# Designing a minibinder against an Impact N-terminal domain-containing protein

The target is an Impact N-terminal domain-containing protein from Opisthokonta.

Target sequence: LPTIHHGQSIIDRKSEFQGHLASICHQKQVQMVVNKLKENNKINSAKHNIVAYRLETGDGKVIGDSFDDGEHQAVGRMLHVLEQIDARNVMVVVIRWFGNILLGPDRFKPINTCTGDILEEHGY

Starting binder sequence: NILSLPEVYRMGKGAKTAEERERAINSFVALYKNSNADLRRRVVRVIRKMASRWGMDADEILRRLSQ

In silico complex, binder last:
Amino acid sequence: LPTIHHGQSIIDRKSEFQGHLASICHQKQVQMVVNKLKENNKINSAKHNIVAYRLETGDGKVIGDSFDDGEHQAVGRMLHVLEQIDARNVMVVVIRWFGNILLGPDRFKPINTCTGDILEEHGY
Amino acid sequence: NILSLPEVYRMGKGAKTAEERERAINSFVALYKNSNADLRRRVVRVIRKMASRWGMDADEILRRLSQ
């Protein structure tokens, strides 16, 4: 199980967002990290989690994917953040706890900020 | 006494005076010298980012890693 790093929470109009990062070397580690995070009761009860990763394969090619449990429009945007900085061998999970205010499209900014911030502070 | 990568990153980001920046550089160097190859590469990326933020030549800072 890779070490999981936890970022600072961002509060935006009463929703809480928190990024988590792990260095990975194999695709199977993505679900291992998600499962480990969900052992925490607060994270497991969260409204949404959005996952993105990118991996460099042995021939120098990069594979990446993203997935969520309901934030369909956010998944492509998180993966794009990883692509823009060419982050490799890393995954990010953003956890959102709903704060009773529907943010609409505005929810993408804190998700992307969490993602970019944790990647940058870990040297990606 | 060795700061983690996100801690040195935050120290560098918040450094405004030459003295604060020198302390941040010393922390980058200490972390680098006590890190494996992967972490060293990421420390170098943080150094380059900080040099850009500060308007400094990154190579001046990077030369200190080999001392």

All structures and binding effects described here are predicted by computation, not measured.

## Trial 1

Leu5, in the binder's first helix, rests against the target's His122. What does Leu5→Tyr do?

Result: Predicted affinity decreases sharply, and the starting design remains the reference. The variant cannot be placed reliably on the target. A long, rigid ring may be too bulky for the space beside His122.

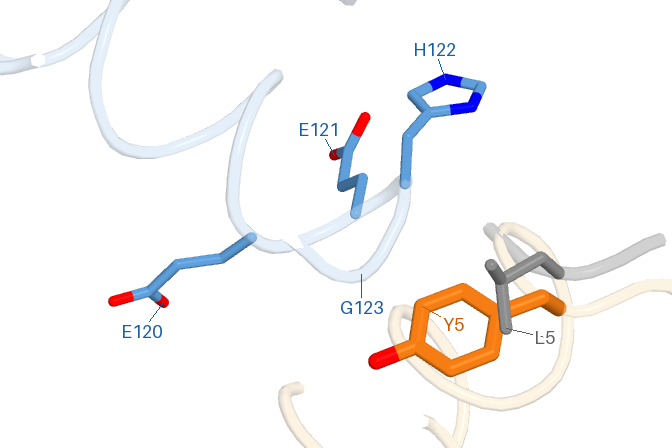
Leu5→Tyr near target Glu120 to Gly123, with the old side chain gray, the new one orange and target residues blue. Throughout, dashed lines are the polar contacts of just the one model drawn; only those that persist from model to model count as bonds in the text.

## Trial 2

Binder Pro6 lies against target Glu121 and His122, while Tyr9 contacts Glu121 and hydrogen-bonds to Glu120. In the third helix, Arg42 hydrogen-bonds to the His122 backbone and leans on Gly123 and Tyr124, and Val46 grazes Glu120 and Gly123. How do Pro6→Asn, Tyr9→Asn, Arg42→Trp and Val46→Leu fare together?

Result: The variant ranks far lower and is dropped. Its position on the target is uncertain. Both contacting helices are altered at once, so no single substitution can be blamed.

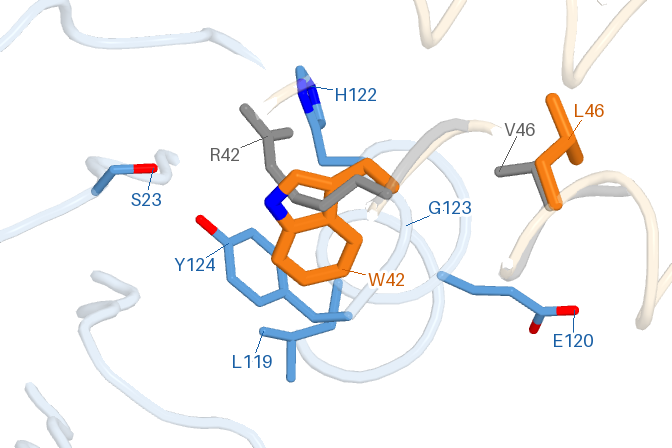
Arg42→Trp and Val46→Leu, overlaid on the reference pose, near target Glu120 and His122 to Tyr124.

## Trial 3

Binder Leu5, Pro6 and Arg42 all meet target His122, and Val46 brushes Gly123. What follows from Leu5→Lys, Pro6→Asn, Arg42→Tyr and Val46→Leu?

Result: The set is computed to be highly unfavorable, leaving the reference unchanged. No dependable binding arrangement emerges. Replacing so much of the surface around His122 is a plausible cause, though the individual effects cannot be separated.

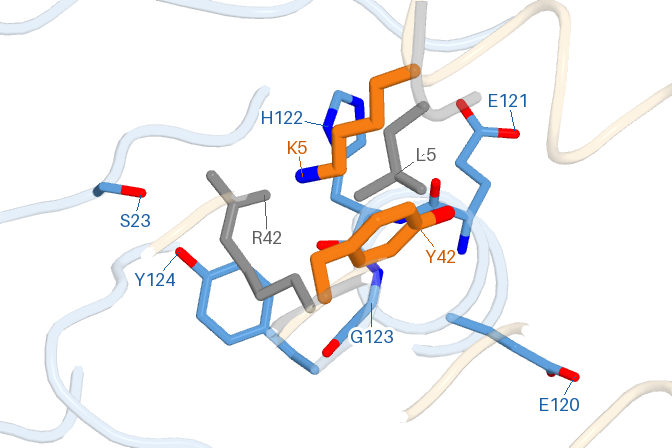
Arg42→Tyr and Leu5→Lys, overlaid on the reference pose, near target Glu120 to Tyr124.

## Trial 4

Binder Tyr9 lies across target Glu120 and Glu121 and hydrogen-bonds to Glu120, whereas Arg21, Ala30 and Arg40 have no lasting contact with the target. What is the effect of Tyr9→Phe, Arg21→Gln, Ala30→Leu and Arg40→Gln?

Result: The combination is predicted to be neutral and is not adopted. Phe9 loses the hydrogen bond but still covers both glutamates, and the other new residues stay clear of the target. The ring therefore seems to matter more than its hydroxyl, unless the other substitutions mask a loss.

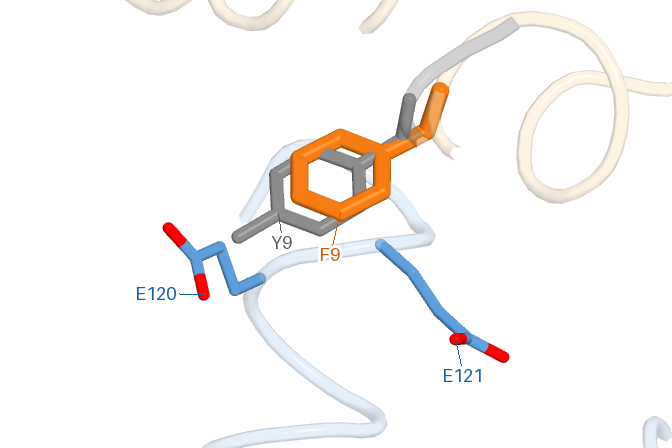
Tyr9→Phe beside target Glu120 and Glu121.

## Trial 5

Binder Arg42 donates a hydrogen bond to the backbone of target His122 and runs along Gly123 and Tyr124. How does Arg42→Phe perform on its own?

Result: It is predicted to destabilize the complex severely, so Arg42 stays. The variant has no well-defined pose. Phenylalanine lacks both the charge and the hydrogen-bond donors of arginine, which probably suit the exposed backbone carbonyls where this target helix ends.

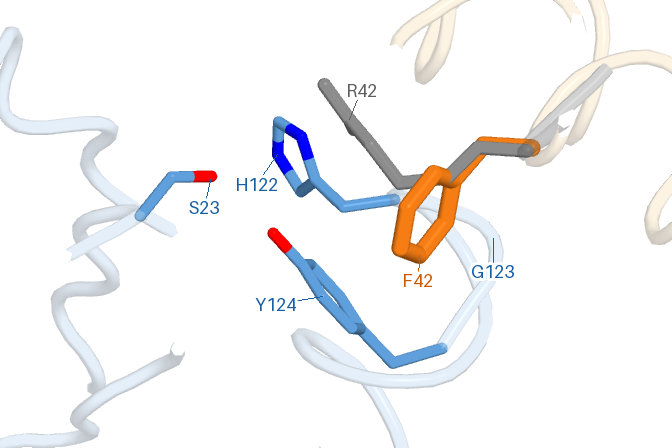
Arg42→Phe, overlaid on the reference pose, near target Ser23 and His122 to Tyr124.

## Trial 6

Binder Pro6 sits against target Glu121 and His122, while Gly12, Ile47 and Ser66 make no sustained target contact. What happens with Pro6→Ala, Gly12→Ala, Ile47→Val and Ser66→Asn?

Result: Predicted affinity decreases, and the reference stands. The binder's placement becomes unreliable. Losing the snug proline ring is the most direct explanation, but the other substitutions could also disturb the binder's own fold.

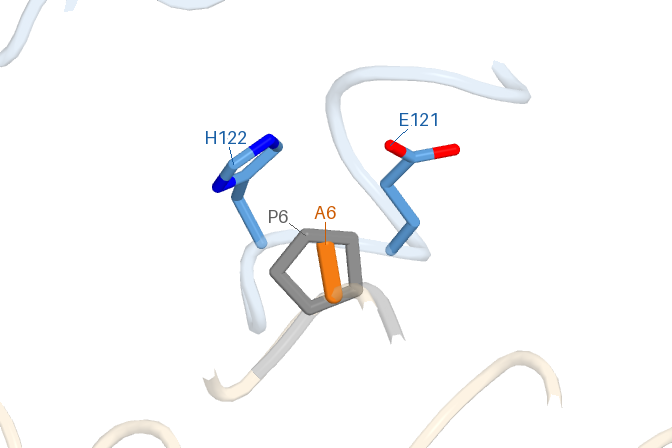
Pro6→Ala beside target Glu121 and His122.

## Trial 7

The ring of binder Tyr9 covers target Glu120 and Glu121, with its hydroxyl bonded to Glu120. How does Tyr9→His compare?

Result: This substitution is predicted to be deleterious and is set aside. No trustworthy pose is available to inspect. Given the tolerance for phenylalanine in trial 4, histidine's smaller, more polar ring may be a poorer match for the carbon stems of the glutamates.

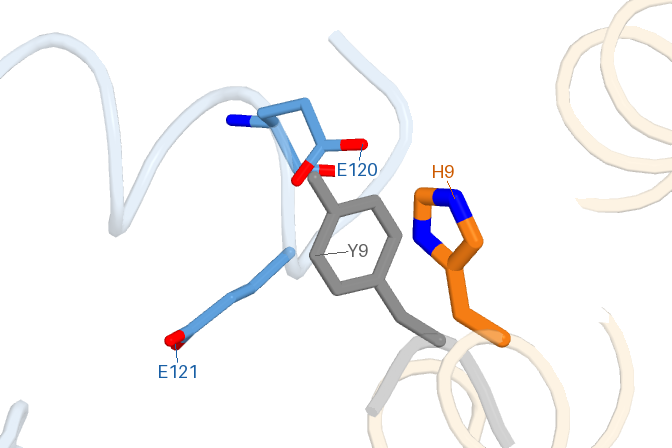
Tyr9→His beside target Glu120 and Glu121.

## Trial 8

Binder Tyr9 hydrogen-bonds to target Glu120, Lys49 forms a salt bridge with it, and Arg53 just reaches it. Arg45 hydrogen-bonds to the target's Gly123 backbone. What do Tyr9→Asn, Arg45→Asp, Lys49→Ile and Arg53→Lys do?

Result: The variant ranks much lower than the reference and is discarded. It settles into no clear position. The set removes a ring and a salt bridge and brings negative charge toward an acidic patch, any of which could contribute.

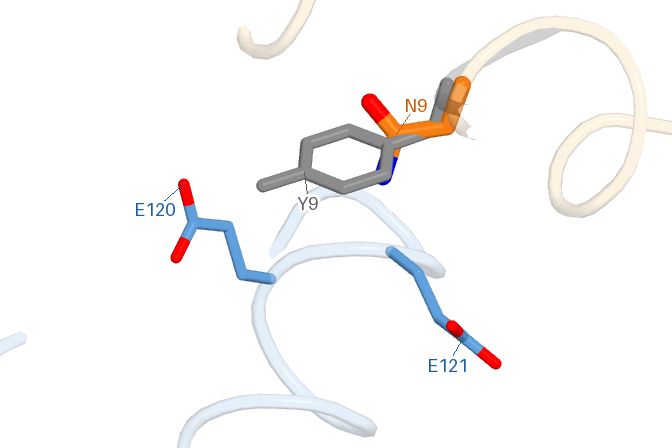
Tyr9→Asn, overlaid on the reference pose, beside target Glu120 and Glu121.

## Trial 9

Binder Leu5 touches target His122, Tyr9 spans Glu120 and Glu121, Arg10 forms a salt bridge with Glu121, and Arg53 skims Glu120. What comes of Leu5→Arg, Tyr9→Glu, Arg10→Leu and Arg53→Lys?

Result: Predicted affinity decreases greatly, and none of these is kept. The modelled complex is too uncertain to show contacts. Glu9 might repel the target glutamates just as Glu121 loses its charged partner, although neither effect is isolated.

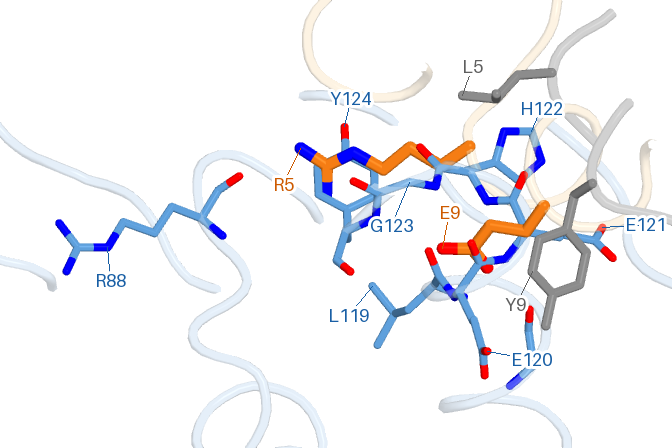
Tyr9→Glu and Leu5→Arg, overlaid on the reference pose, near target Arg88, Asp117 and Leu119 to Tyr124.

## Trial 10

Binder Leu5 and Pro6 flank target His122, Lys49 pairs with Glu120, and Arg53 lightly touches that glutamate. How does the design respond to Leu5→Phe, Pro6→His, Lys49→Ala and Arg53→Met?

Result: Together they are computed to be strongly unfavorable, so the starting design is still the reference. No credible pose is found. Crowding at His122, loss of positive charge near Glu120, or both could be responsible.

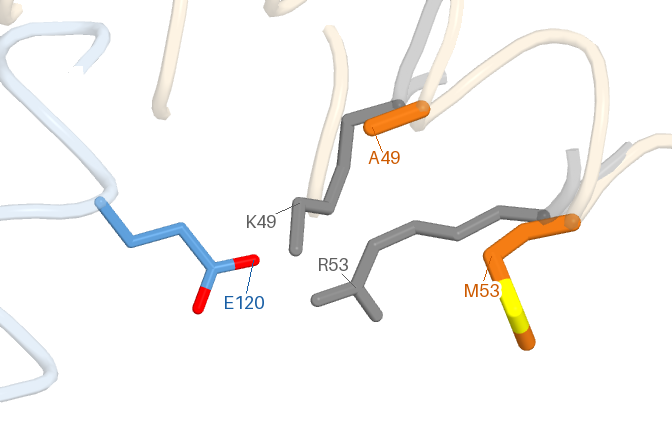
Lys49→Ala and Arg53→Met, overlaid on the reference pose, beside target Glu120.

## Trial 11

Binder Leu5 makes a nonpolar contact with target His122. What does Leu5→Val do?

Result: Predicted affinity increases, and this variant becomes the reference. Val5 keeps the contact with His122. Elsewhere, binder Arg45 gives up its hydrogen bond to the Gly123 backbone and comes to rest against Tyr124. A more compact side chain may let the binder seat itself better, consistent with the poor showing of tyrosine here.

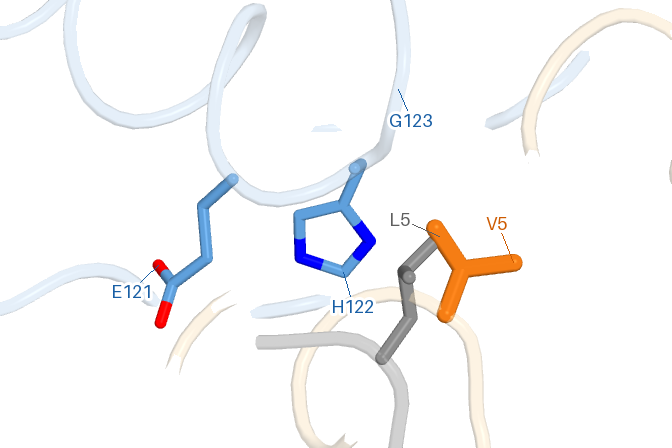
Leu5→Val near target Glu121, His122 and Gly123.

## Trial 12

Binder Val5 now sits against target His122. What is the effect of Val5→Ala?

Result: The substitution is predicted to be highly deleterious, and Val5 is retained. The binder no longer takes up a definite position. A lone methyl group probably offers His122 too little surface, suggesting a narrow size preference between alanine and the large aromatics.

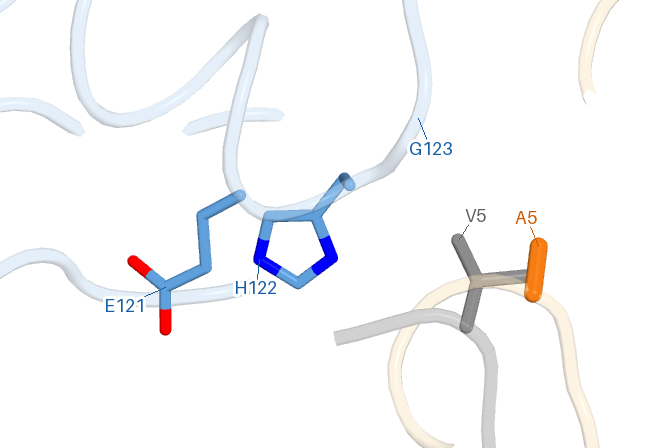
Val5→Ala near target Glu121, His122 and Gly123.

## Trial 13

Binder Lys49 lies alongside target Glu120 and forms a salt bridge with it. How does Lys49→Arg fare?

Result: It is predicted to stabilize the complex and joins Val5 in the reference. Arg49 still lies along Glu120, but the salt bridge gives way to a hydrogen bond with the backbone of target Tyr124. Arginine's longer reach and broad donor group likely let it engage the end of the target chain while staying near the acidic patch.

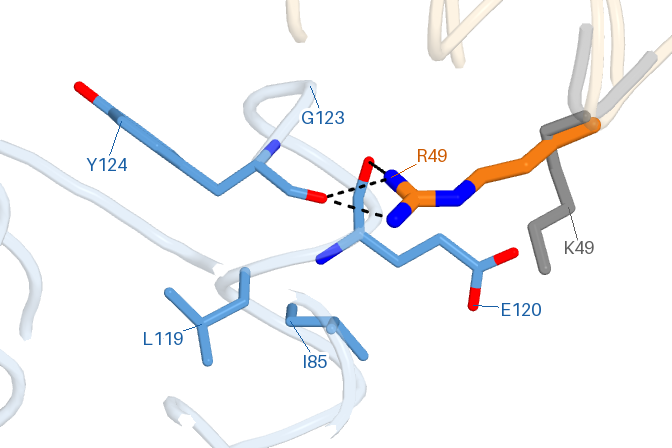
Lys49→Arg near target Ile85, Leu119, Glu120, Gly123 and Tyr124.

## Trial 14

Leu31, in the binder's second helix, has no persistent contact with the target. What happens with Leu31→Lys?

Result: The variant ranks lower, so Leu31 stays. Lys31 does not engage the target either, and the contacts do not explain the drop. One possibility is that leucine helps hold the binder's helices together in a way a charged residue cannot.

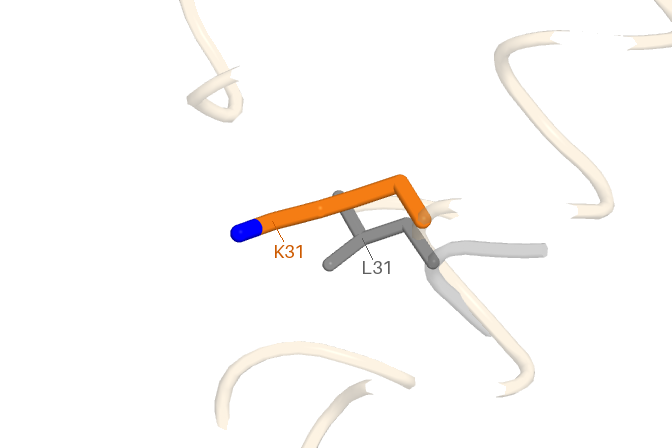
Leu31→Lys, with no target residue close enough to be drawn.

## Trial 15

In the current reference, binder Arg45 hydrogen-bonds to the backbones of target Ile85, Asp86 and Tyr124 and lies against Gly123 and Tyr124. Val46 grazes Gly123, while Ser27 and Asp38 have no regular target contact. What do Ser27→Ala, Asp38→Glu, Arg45→Lys and Val46→Thr do together?

Result: The set is computed to be favorable, and all of it passes into the reference. Lys45 keeps the backbone bonds to Ile85 and Tyr124 and still leans on Tyr124, but loses Asp86 and Gly123. Thr46 brushes Gly123, Glu38 just reaches target Asn89, and Ala27 remains off the interface. These contacts offer no clear reason for the gain, and no single substitution can be credited.

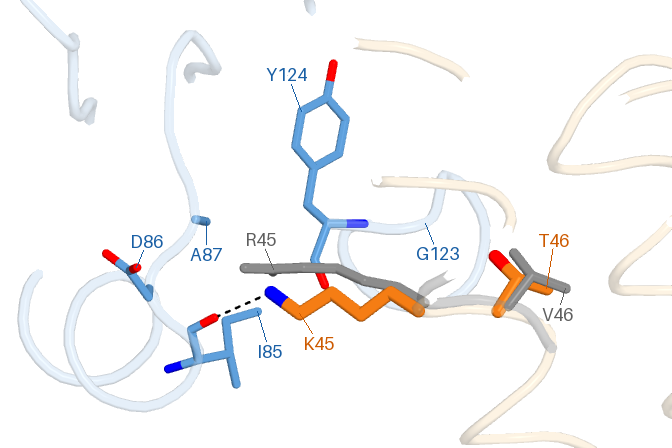
Arg45→Lys and Val46→Thr near target Ile85, Asp86, Ala87, Gly123 and Tyr124.

## Trial 16

Binder Pro6 meets target Glu121 and His122, Glu38 skims Asn89, Arg42 bonds to the His122 backbone, and Arg53 now forms a salt bridge with Glu120. What follows from Pro6→Ile, Glu38→Asp, Arg42→Lys and Arg53→Tyr?

Result: Predicted affinity decreases steeply, and the reference holds. The variant's pose is unresolved. Keeping a positive charge at position 42 does not preserve the predicted complex in this setting, but the loss of Pro6 or of the Arg53 salt bridge could equally be the cause.

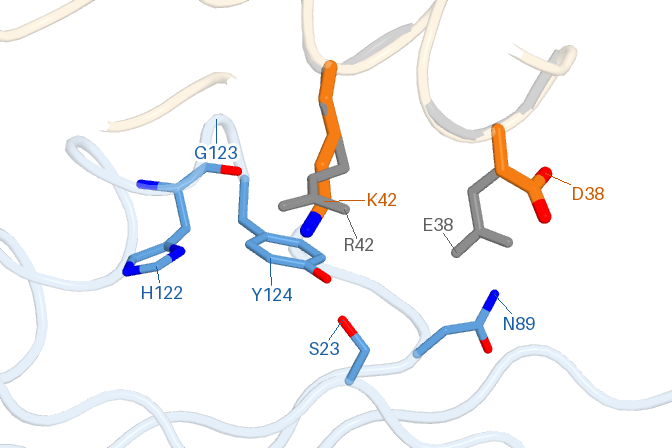
Arg42→Lys and Glu38→Asp, overlaid on the reference pose, near target Ser23, Asn89 and His122 to Tyr124.

## Trial 17

Binder Arg40 belongs to the third helix but has no stable contact with the target. How does Arg40→Gln perform alone?

Result: It ranks about level with the reference and is not carried forward. Gln40 also stays away from the target. As trial 4 suggested, this position seems to need no positive charge, even though its helix faces an acidic patch.

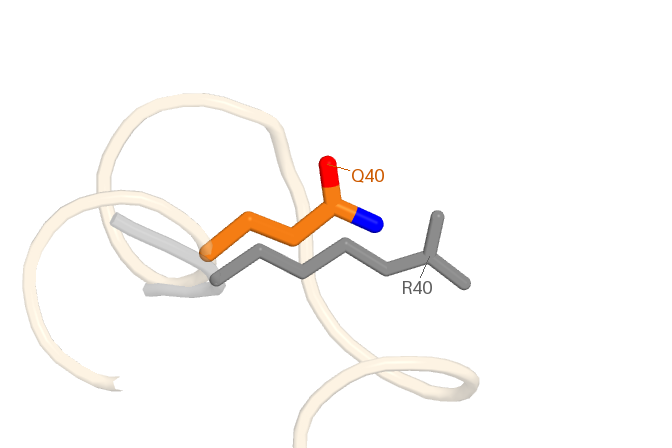
Arg40→Gln, with no target residue close enough to be drawn.

## The final design

The best design is the reference from trial 15, carrying Leu5→Val, Ser27→Ala, Asp38→Glu, Arg45→Lys, Val46→Thr and Lys49→Arg. It ranks far higher than the starting design, and its interface is predicted with confidence.

Final binder sequence: NILSVPEVYRMGKGAKTAEERERAINAFVALYKNSNAELRRRVVKTIRRMASRWGMDADEILRRLSQ

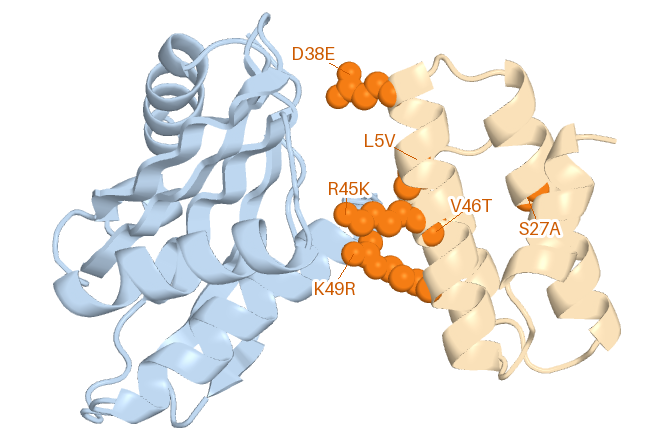
The final complex, with the target pale blue, the binder pale orange and side chains that differ from the start as orange spheres.

## What this target wants from a binder

The predictions favor a binder that clasps the target's last residues, Glu120 to Tyr124, between two helices. On the binder's first helix, they favor a compact, branched nonpolar side chain at position 5 against His122, with valine ranking above leucine. Pro6 and a benzene-type ring at position 9 complete the close contact with Glu120 to His122, and Arg10 pairs with Glu121. Every variant replacing Pro6 ranks lower, although all carry other substitutions.

On the third helix, the predictions favor long, positively charged hydrogen-bond donors. Arg42 engages the target's His122 backbone, Lys45 the backbones of Ile85 and Tyr124, Arg49 the backbone of Tyr124, and Arg53 the charge of Glu120. Arginine is preferred to lysine at position 49, while either appears acceptable at 45.

The clearest things to avoid, by these predictions, are alanine or tyrosine at binder position 5, histidine at 9, phenylalanine at 42 and lysine in place of Leu31. Adding acidic residues at 9 or 45 and removing positive charge near the target glutamates also look unfavorable, though that evidence comes only from combined substitutions.